Nanobody edits against a YcgL domain-containing protein

The site on this YcgL domain-containing protein posed a mixed chemical problem. Its strands presented aliphatic and aromatic side chains alongside histidines, a lysine and small polar residues, so a binder had to cover nonpolar surface while accommodating groups that would otherwise hydrogen-bond to water.

Target sequence: MQREEIKTKQAQGASFDTHIIANPANPREWIVLLKKGAGTSFFLVDQQEQVESFADLNGLIEELRLLGIKGAEIHL

Starting nanobody (VHH) sequence: QVQLVESGGGLVQAGGSLRLSCAASGFPSIVHRMGWYRQAPGKQRELVAAIILYVITEYADFVEGRFTISRGNAKNTVYLQMNSLSVEDTAVYYCATDDDLVLDHPPDYWGQGTQVTVSS

Modelled complex:
Amino acid sequence: MQREEIKTKQAQGASFDTHIIANPANPREWIVLLKKGAGTSFFLVDQQEQVESFADLNGLIEELRLLGIKGAEIHL
Amino acid sequence: QVQLVESGGGLVQAGGSLRLSCAASGFPSIVHRMGWYRQAPGKQRELVAAIILYVITEYADFVEGRFTISRGNAKNTVYLQMNSLSVEDTAVYYCATDDDLVLDHPPDYWGQGTQVTVSS
Repeated sequence: MQREEIKTKQAQGASFDTHIIANPANPREWIVLLKKGAGTSFFLVDQQEQVESFADLNGLIEELRLLGIKGAEIHL
Repeated sequence: QVQLVESGGGLVQAGGSLRLSCAASGFPSIVHRMGWYRQAPGKQRELVAAIILYVITEYADFVEGRFTISRGNAKNTVYLQMNSLSVEDTAVYYCATDDDLVLDHPPDYWGQGTQVTVSS
């Protein structure tokens, strides 16, 4: 799911369980999973529909705040 | 060639246990989500359990703590441990996987299914 879609769905009252996970392809980086109940989940992707990977956790958290996300679970 | 191979189905008495396994091959990397679905005669296929990146687990409400999805030691392998089985759990169980990042559709890849039959 791209950032603009996340913003739109949250403006419509959607709520997500947000998970921050180590990137399996590069374990020093982080990826974001958004869940809405069982069986409904999607990764945060860039404009090229590729999973966005973050090297800086502080930067990742700031991006989540800009999206209006209020909490997340981090999986070390 | 993507291939999903299920095993572990069979006939079991009510209150019994079964362990299903699924191995996915033909993927160049770790699949993002692996899951189990079931279909009883005359019913729609429904989610049972899923695991995302081997970390995040999902269960349907009807599971009620009786089933556990877990990863295997082999790449792209998952298990479904089913305990306290009842006749209502009788169905064909399918392994399914997605390599897609948006899961608003049914899974892209499906196994052939394995029959689970629970007798009273």

All structures and binding effects were computed, and none was tested experimentally. Residues were numbered sequentially along each chain, without an antibody numbering scheme.

Initially, the binder's CDR2 lay against target His19, Ile21, Leu33 and His75, and its Glu58 formed a salt bridge with target Lys35. Binder His32, Leu53 and Leu101, one from each CDR, met target Phe43. Each variant was built on and compared with the template, meaning the best design up to that point.

Variant 1. I30W, L53I and E58K together were a probable impairment to predicted binding. In the template, binder Ile30 grazed target Pro24, and binder Leu53 rested on target Phe43. The variant could not be placed reliably, so its contacts were unknown. Putting a positive charge beside target Lys35 may have caused repulsion, but that edit was not isolated. The starting design remained the template.

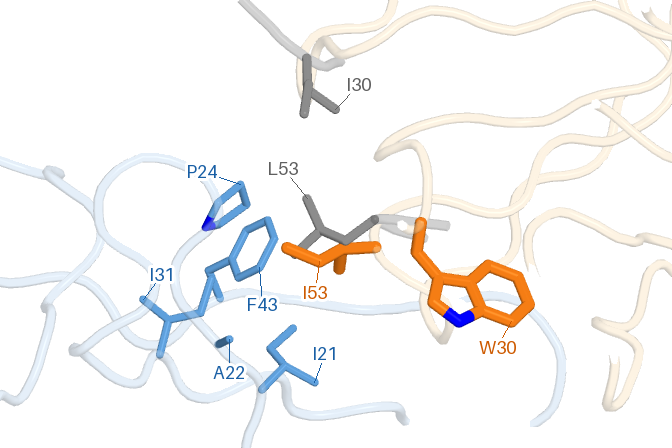
L53I and I30W near target Ile21, Pro24 and Phe43, with old side chains in gray, new ones in orange and target residues in blue. These views use one predicted model apiece and draw its polar contacts as dashes; the text follows the consensus of the predictions, so the two can differ.

Variant 2. For H32I, I56V and L101Y, much tighter binding was computed. Binder Ile32 kept the contact with target Phe43, while Val56 added target Leu33 and His75 to its predecessor's contacts. Binder Tyr101 extended beyond target Phe43 to Ile31 and Val51, and binder Ile30 and Leu103 gained packing against target Pro24 and Phe43, respectively. Broader nonpolar coverage apparently outweighed the loss of backbone hydrogen bonds from binder positions 101 and 103. All three edits were carried forward.

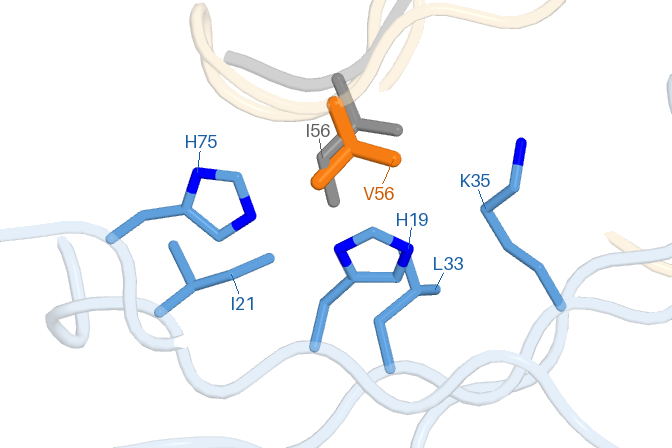
I56V among target His19, Ile21, Leu33, Lys35 and His75.

Variant 3. With E58D and D98T, the complex was predicted to be more stable. The binder's shorter Asp58 lay against target Lys35 and Ala38 and kept the hydrogen bond to the target's Gly39 backbone, although this model lacked the salt bridge and the glutamate's hydrogen bond to target Ser41. Binder position 98 made no persistent contact in either form. The contacts did not clearly explain the gain. Both edits entered the template.

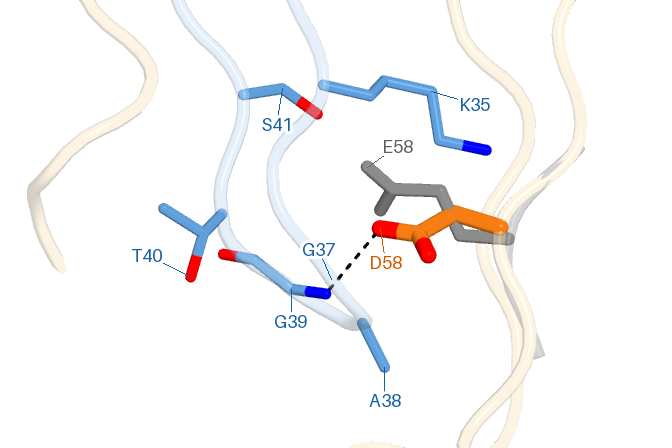
E58D beside target Lys35, Ala38, Gly39 and Ser41.

Variant 4. V56S and D104W amounted to a large predicted impairment and were discarded. Binder Ser56 gave up the valine's packing for a hydrogen bond to target Ser41, and binder Asp58 shifted from target Lys35, Ala38 and Gly39 toward Thr40 and Ser41. In CDR3, Asp104 had touched target Phe42, whereas Trp104 only brushed target Glu49. The new polar contacts seemed poor compensation for the lost packing.

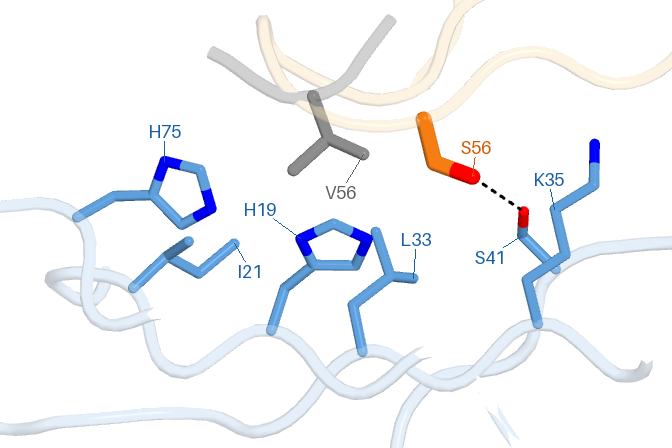
V56S with target His19, Ile21, Leu33, Ser41 and His75.

Variant 5. For D58L and Y101S, computed binding was much weaker, and the template stood. No dependable binding geometry emerged. Leucine could not reproduce the aspartate's side-chain hydrogen bonding near target Gly39, and serine was probably too small to span target Phe43 and Val51. Either loss could have contributed.

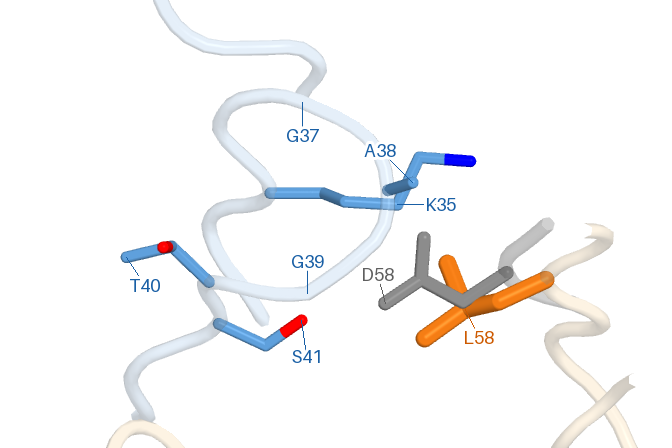
D58L beside target Lys35, Ala38 and Gly39.

Variant 6. With I32M, I52H and L53I, the complex was expected to be far less stable, and none of the edits was kept. All three original side chains had converged on target Phe43, with binder Ile52 also touching target Leu33. Altered shapes and a polar imidazole may have disrupted this hydrophobic cluster, but the variant's placement was too uncertain to tell.

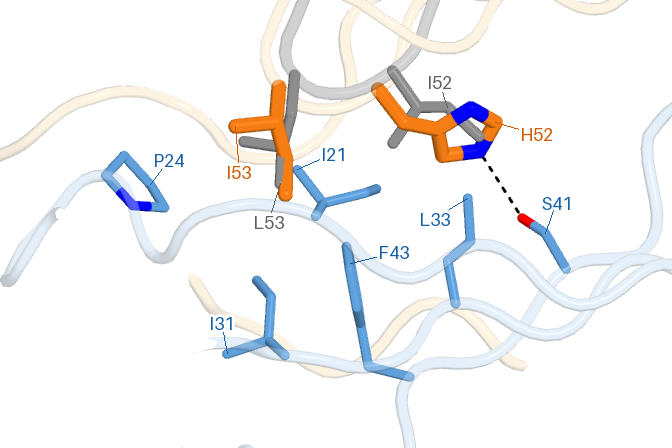
L53I and I52H near target Ile21, Pro24, Leu33 and Phe43.

Variant 7. Y101W and L103V were modeled as a probable impairment. Binder Trp101 retained the tyrosine's partners and also reached target Pro24 and Ile31, while Val103 touched target Ser41 and Phe43 as leucine had. The contacts therefore offered no clear reason for the decline. The template was unchanged.

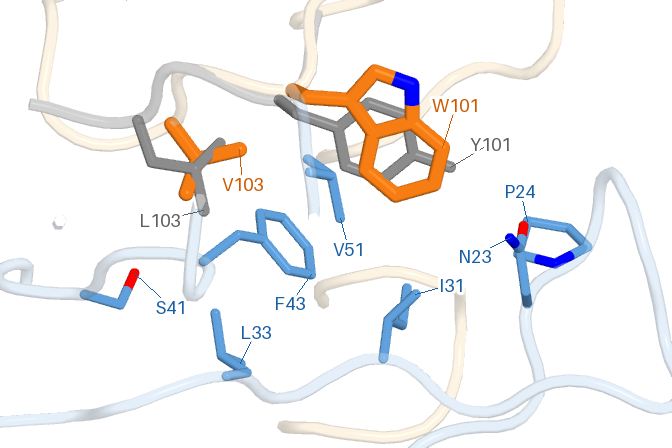
Y101W and L103V with target Pro24, Ile31, Ser41, Phe43 and Val51.

Variant 8. L53W and T57Q gave much weaker computed binding and were dropped. Binder Leu53 had bridged target Ile21, Pro24 and Phe43, but tryptophan kept only the first. Binder Thr57 had made a backbone hydrogen bond with target Lys35, whereas Gln57 bonded to target Gly39 and Ser41. The nanobody also shifted on the target, suggesting that the bulky indole, the new hydrogen bonds or both were incompatible with the earlier fit.

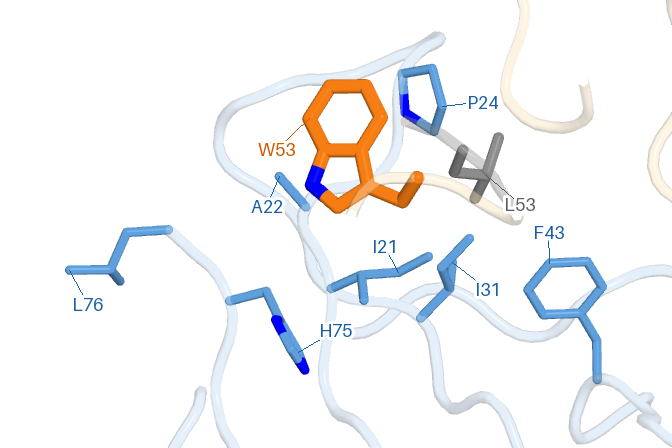
L53W near target Ile21, Pro24 and Phe43.

Variant 9. Once the binder acquired V56H and D58N, the predicted complex was far less stable, so the template was retained. The variant adopted no well-defined orientation. Histidine may have been too large or polar for the valine's place against target Ile21 and Leu33, and asparagine removed a negative charge beside target Lys35.

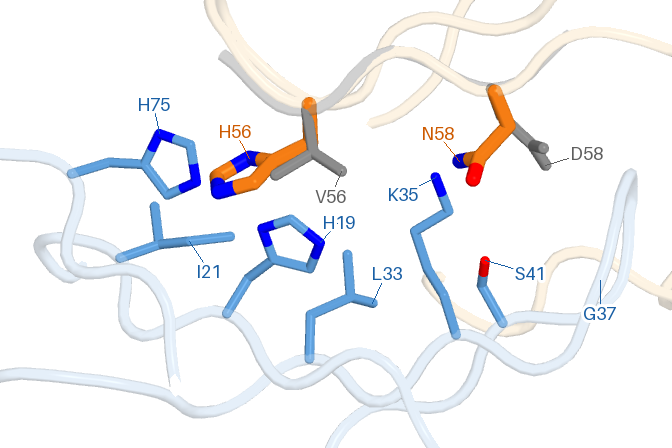
V56H and D58N, overlaid on the template's pose, with target His19, Ile21, Leu33, Lys35 and His75.

Variant 10. V56I, D58E and Y101L, all returns to starting residues, were a large predicted impairment and were not adopted. Binder Ile56 kept the valine's partners and Leu101 kept the tyrosine's, but Glu58 exchanged target Lys35, Ala38 and Gly39 for a hydrogen bond to Ser41. Binder Ile32 and Ile52 also lost target Phe43, and binder Val55 lost target Ile21. Modest changes in shape thus appeared to loosen neighboring contacts.

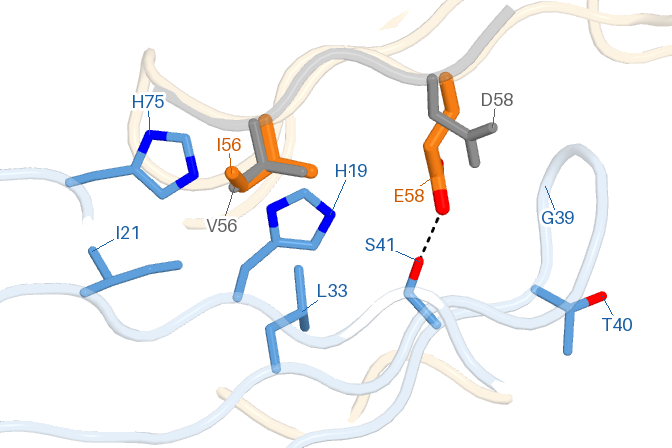
V56I and D58E with target Ile21, Leu33, Gly39 and Ser41.

Variant 11. For V55Q, Y101T and L103W, much weaker binding was computed. Binder Gln55 kept target His75 but lost Ile21, and binder positions 52, 53 and 101 all lost target Phe43. The binder's Trp103 still touched that ring and made a backbone hydrogen bond with target Ser41, which apparently did not offset the thinner hydrophobic coverage. The template stood.

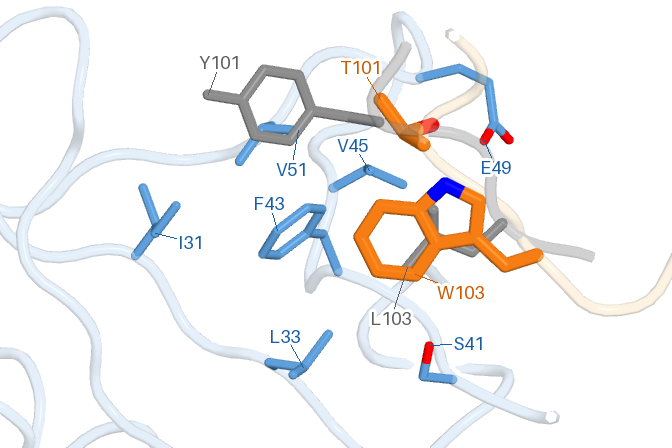
Y101T and L103W near target Ser41, Phe43 and Val51.

Variant 12. With D58E and Y101G, a far less stable complex was predicted, and neither edit was kept. Binder Glu58 stayed against target Lys35 and Ala38 but hydrogen-bonded to target Ser41 instead of Gly39. Binder Gly101 scarcely reached target Phe43 and Val51. Removing the aromatic ring plausibly left that surface uncovered, although the two edits were not separated.

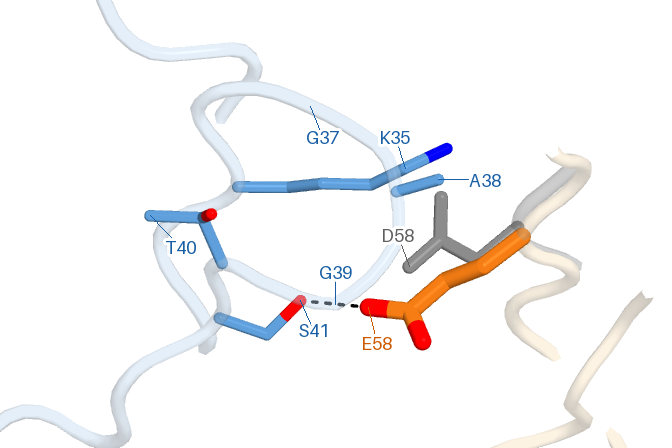
D58E beside target Lys35, Ala38, Gly39 and Ser41.

Variant 13. I32Q, L53I and Y101F produced a large modeled impairment and were set aside. Binder Ile53 preserved the leucine's contacts, but the polar Gln32 only skimmed target Phe43. Binder Ile52 and Phe101 lost that ring, the latter retaining only target Val51. Poorer enclosure of target Phe43 was a plausible cause, and the role of the tyrosine hydroxyl remained unresolved.

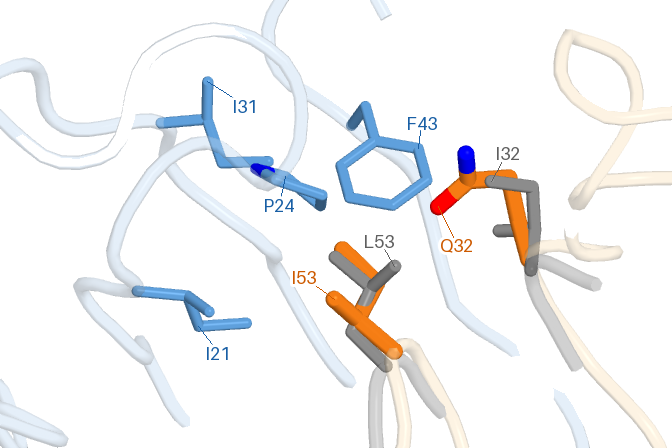
L53I and I32Q with target Ile21, Pro24, Ile31 and Phe43.

Variant 14. I52M and Y101V yielded much weaker computed binding, leaving the template in place. No trustworthy arrangement of the complex was found. Valine probably lacked the tyrosine's reach across target Phe43 and Val51, and flexible methionine may have fitted target Leu33 less well than isoleucine.

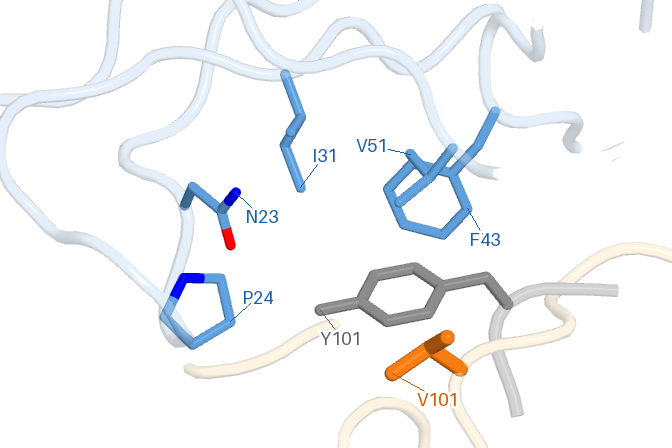
Y101V, overlaid on the template's pose, near target Ile31, Phe43 and Val51.

Variant 15. With Y54G and D99T, the complex was predicted to be more stable, and both edits were carried forward. Neither position touched the target consistently before or after, so direct contacts did not explain the gain. Glycine may have eased the CDR2 turn, or removing a charge may have benefited CDR3. Binder Ile52 lost target Phe43 here too, suggesting that this particular contact was dispensable.

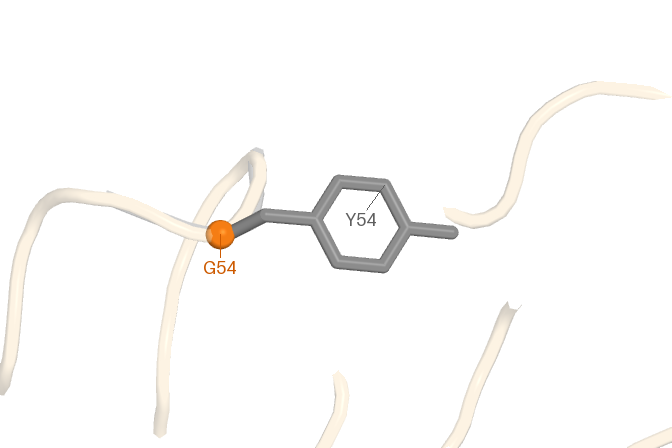
Y54G in the binder, with no target residue near enough to be drawn.

Variant 16. V55I, Y101W and L103Q were a probable impairment in the model and were not retained. Binder Ile55 kept target His75 but lost Ile21, and Gln103 gave up the leucine's contacts with target Ser41 and Phe43. Binder Trp101 again added target Pro24 and Ile31, yet its wider reach seemingly failed to make up for those losses.

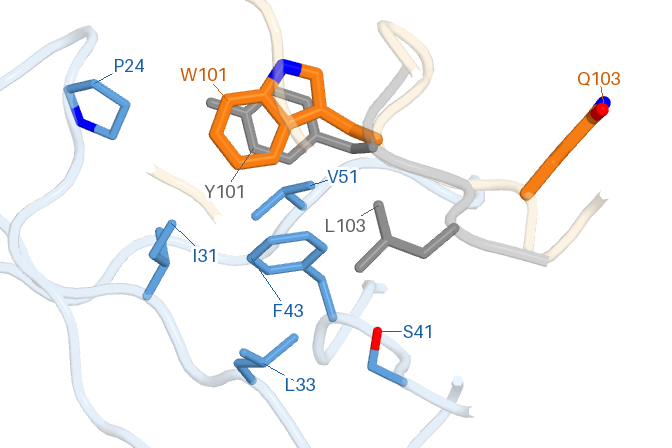
Y101W and L103Q with target Pro24, Ile31, Ser41, Phe43 and Val51.

Variant 17. For P28T and S29F, computed binding was essentially unaltered. Neither CDR1 position made lasting contact with the target in either form, consistent with their tolerance of quite different side chains. The template was kept.

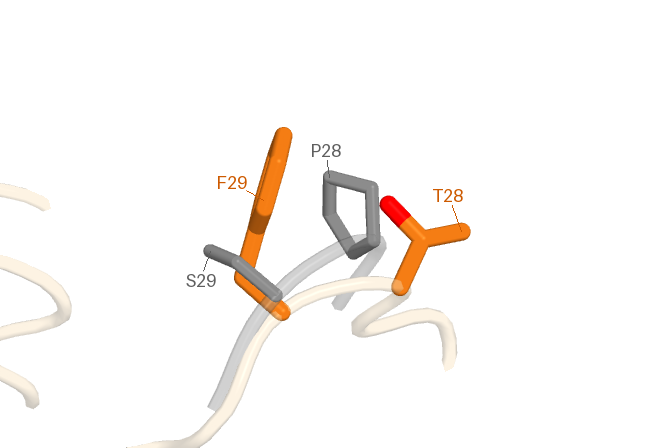
P28T and S29F in the binder, with no target residue within drawing range.

The best design was variant 15, which carried H32I, Y54G, I56V, E58D, D98T, D99T and L101Y. Its interface was modeled with confidence, and its predicted binding was far better than that of the starting nanobody.

Final sequence: QVQLVESGGGLVQAGGSLRLSCAASGFPSIVIRMGWYRQAPGKQRELVAAIILGVVTDYADFVEGRFTISRGNAKNTVYLQMNSLSVEDTAVYYCATTTDYVLDHPPDYWGQGTQVTVSS

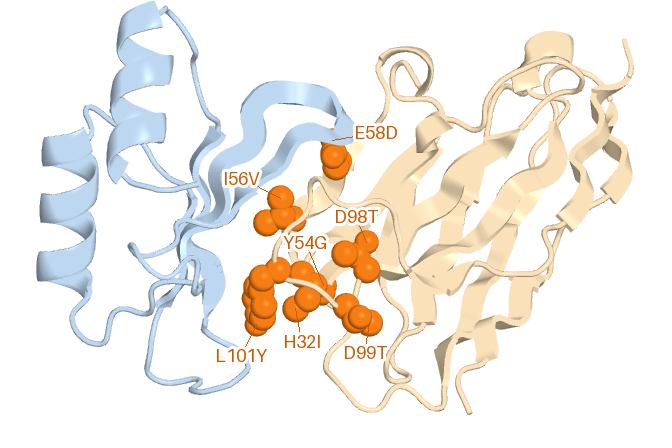
The whole final complex, with the target in pale blue, the binder in pale orange and side chains that differ from the start as orange spheres.

Overall, the predictions favored a binder that surrounded target Phe43 with medium-sized aliphatic side chains, namely Ile32, Leu53 and Leu103, together with a Tyr101 that also reached target Val51. Binder Ile30, Ile52, Val55 and Val56 extended this nonpolar surface across target Pro24, Leu33, Ile21, His19 and His75. At the polar edge, the preferred residue was a short acid, binder Asp58, which in the final model formed a salt bridge with target Lys35 and a hydrogen bond to the target's Gly39 backbone. Away from direct contact, binder Gly54, Thr98 and Thr99 accompanied predicted gains.

The predictions disfavored variants with polar replacements at binder positions 32, 52, 55, 56 or 103, with isoleucine or tryptophan at 53, or without the acid at 58. Every variant that replaced Tyr101 also fared worse, including those with other aromatic residues. Because edits were always made in groups, these preferences applied most securely to the combinations tested.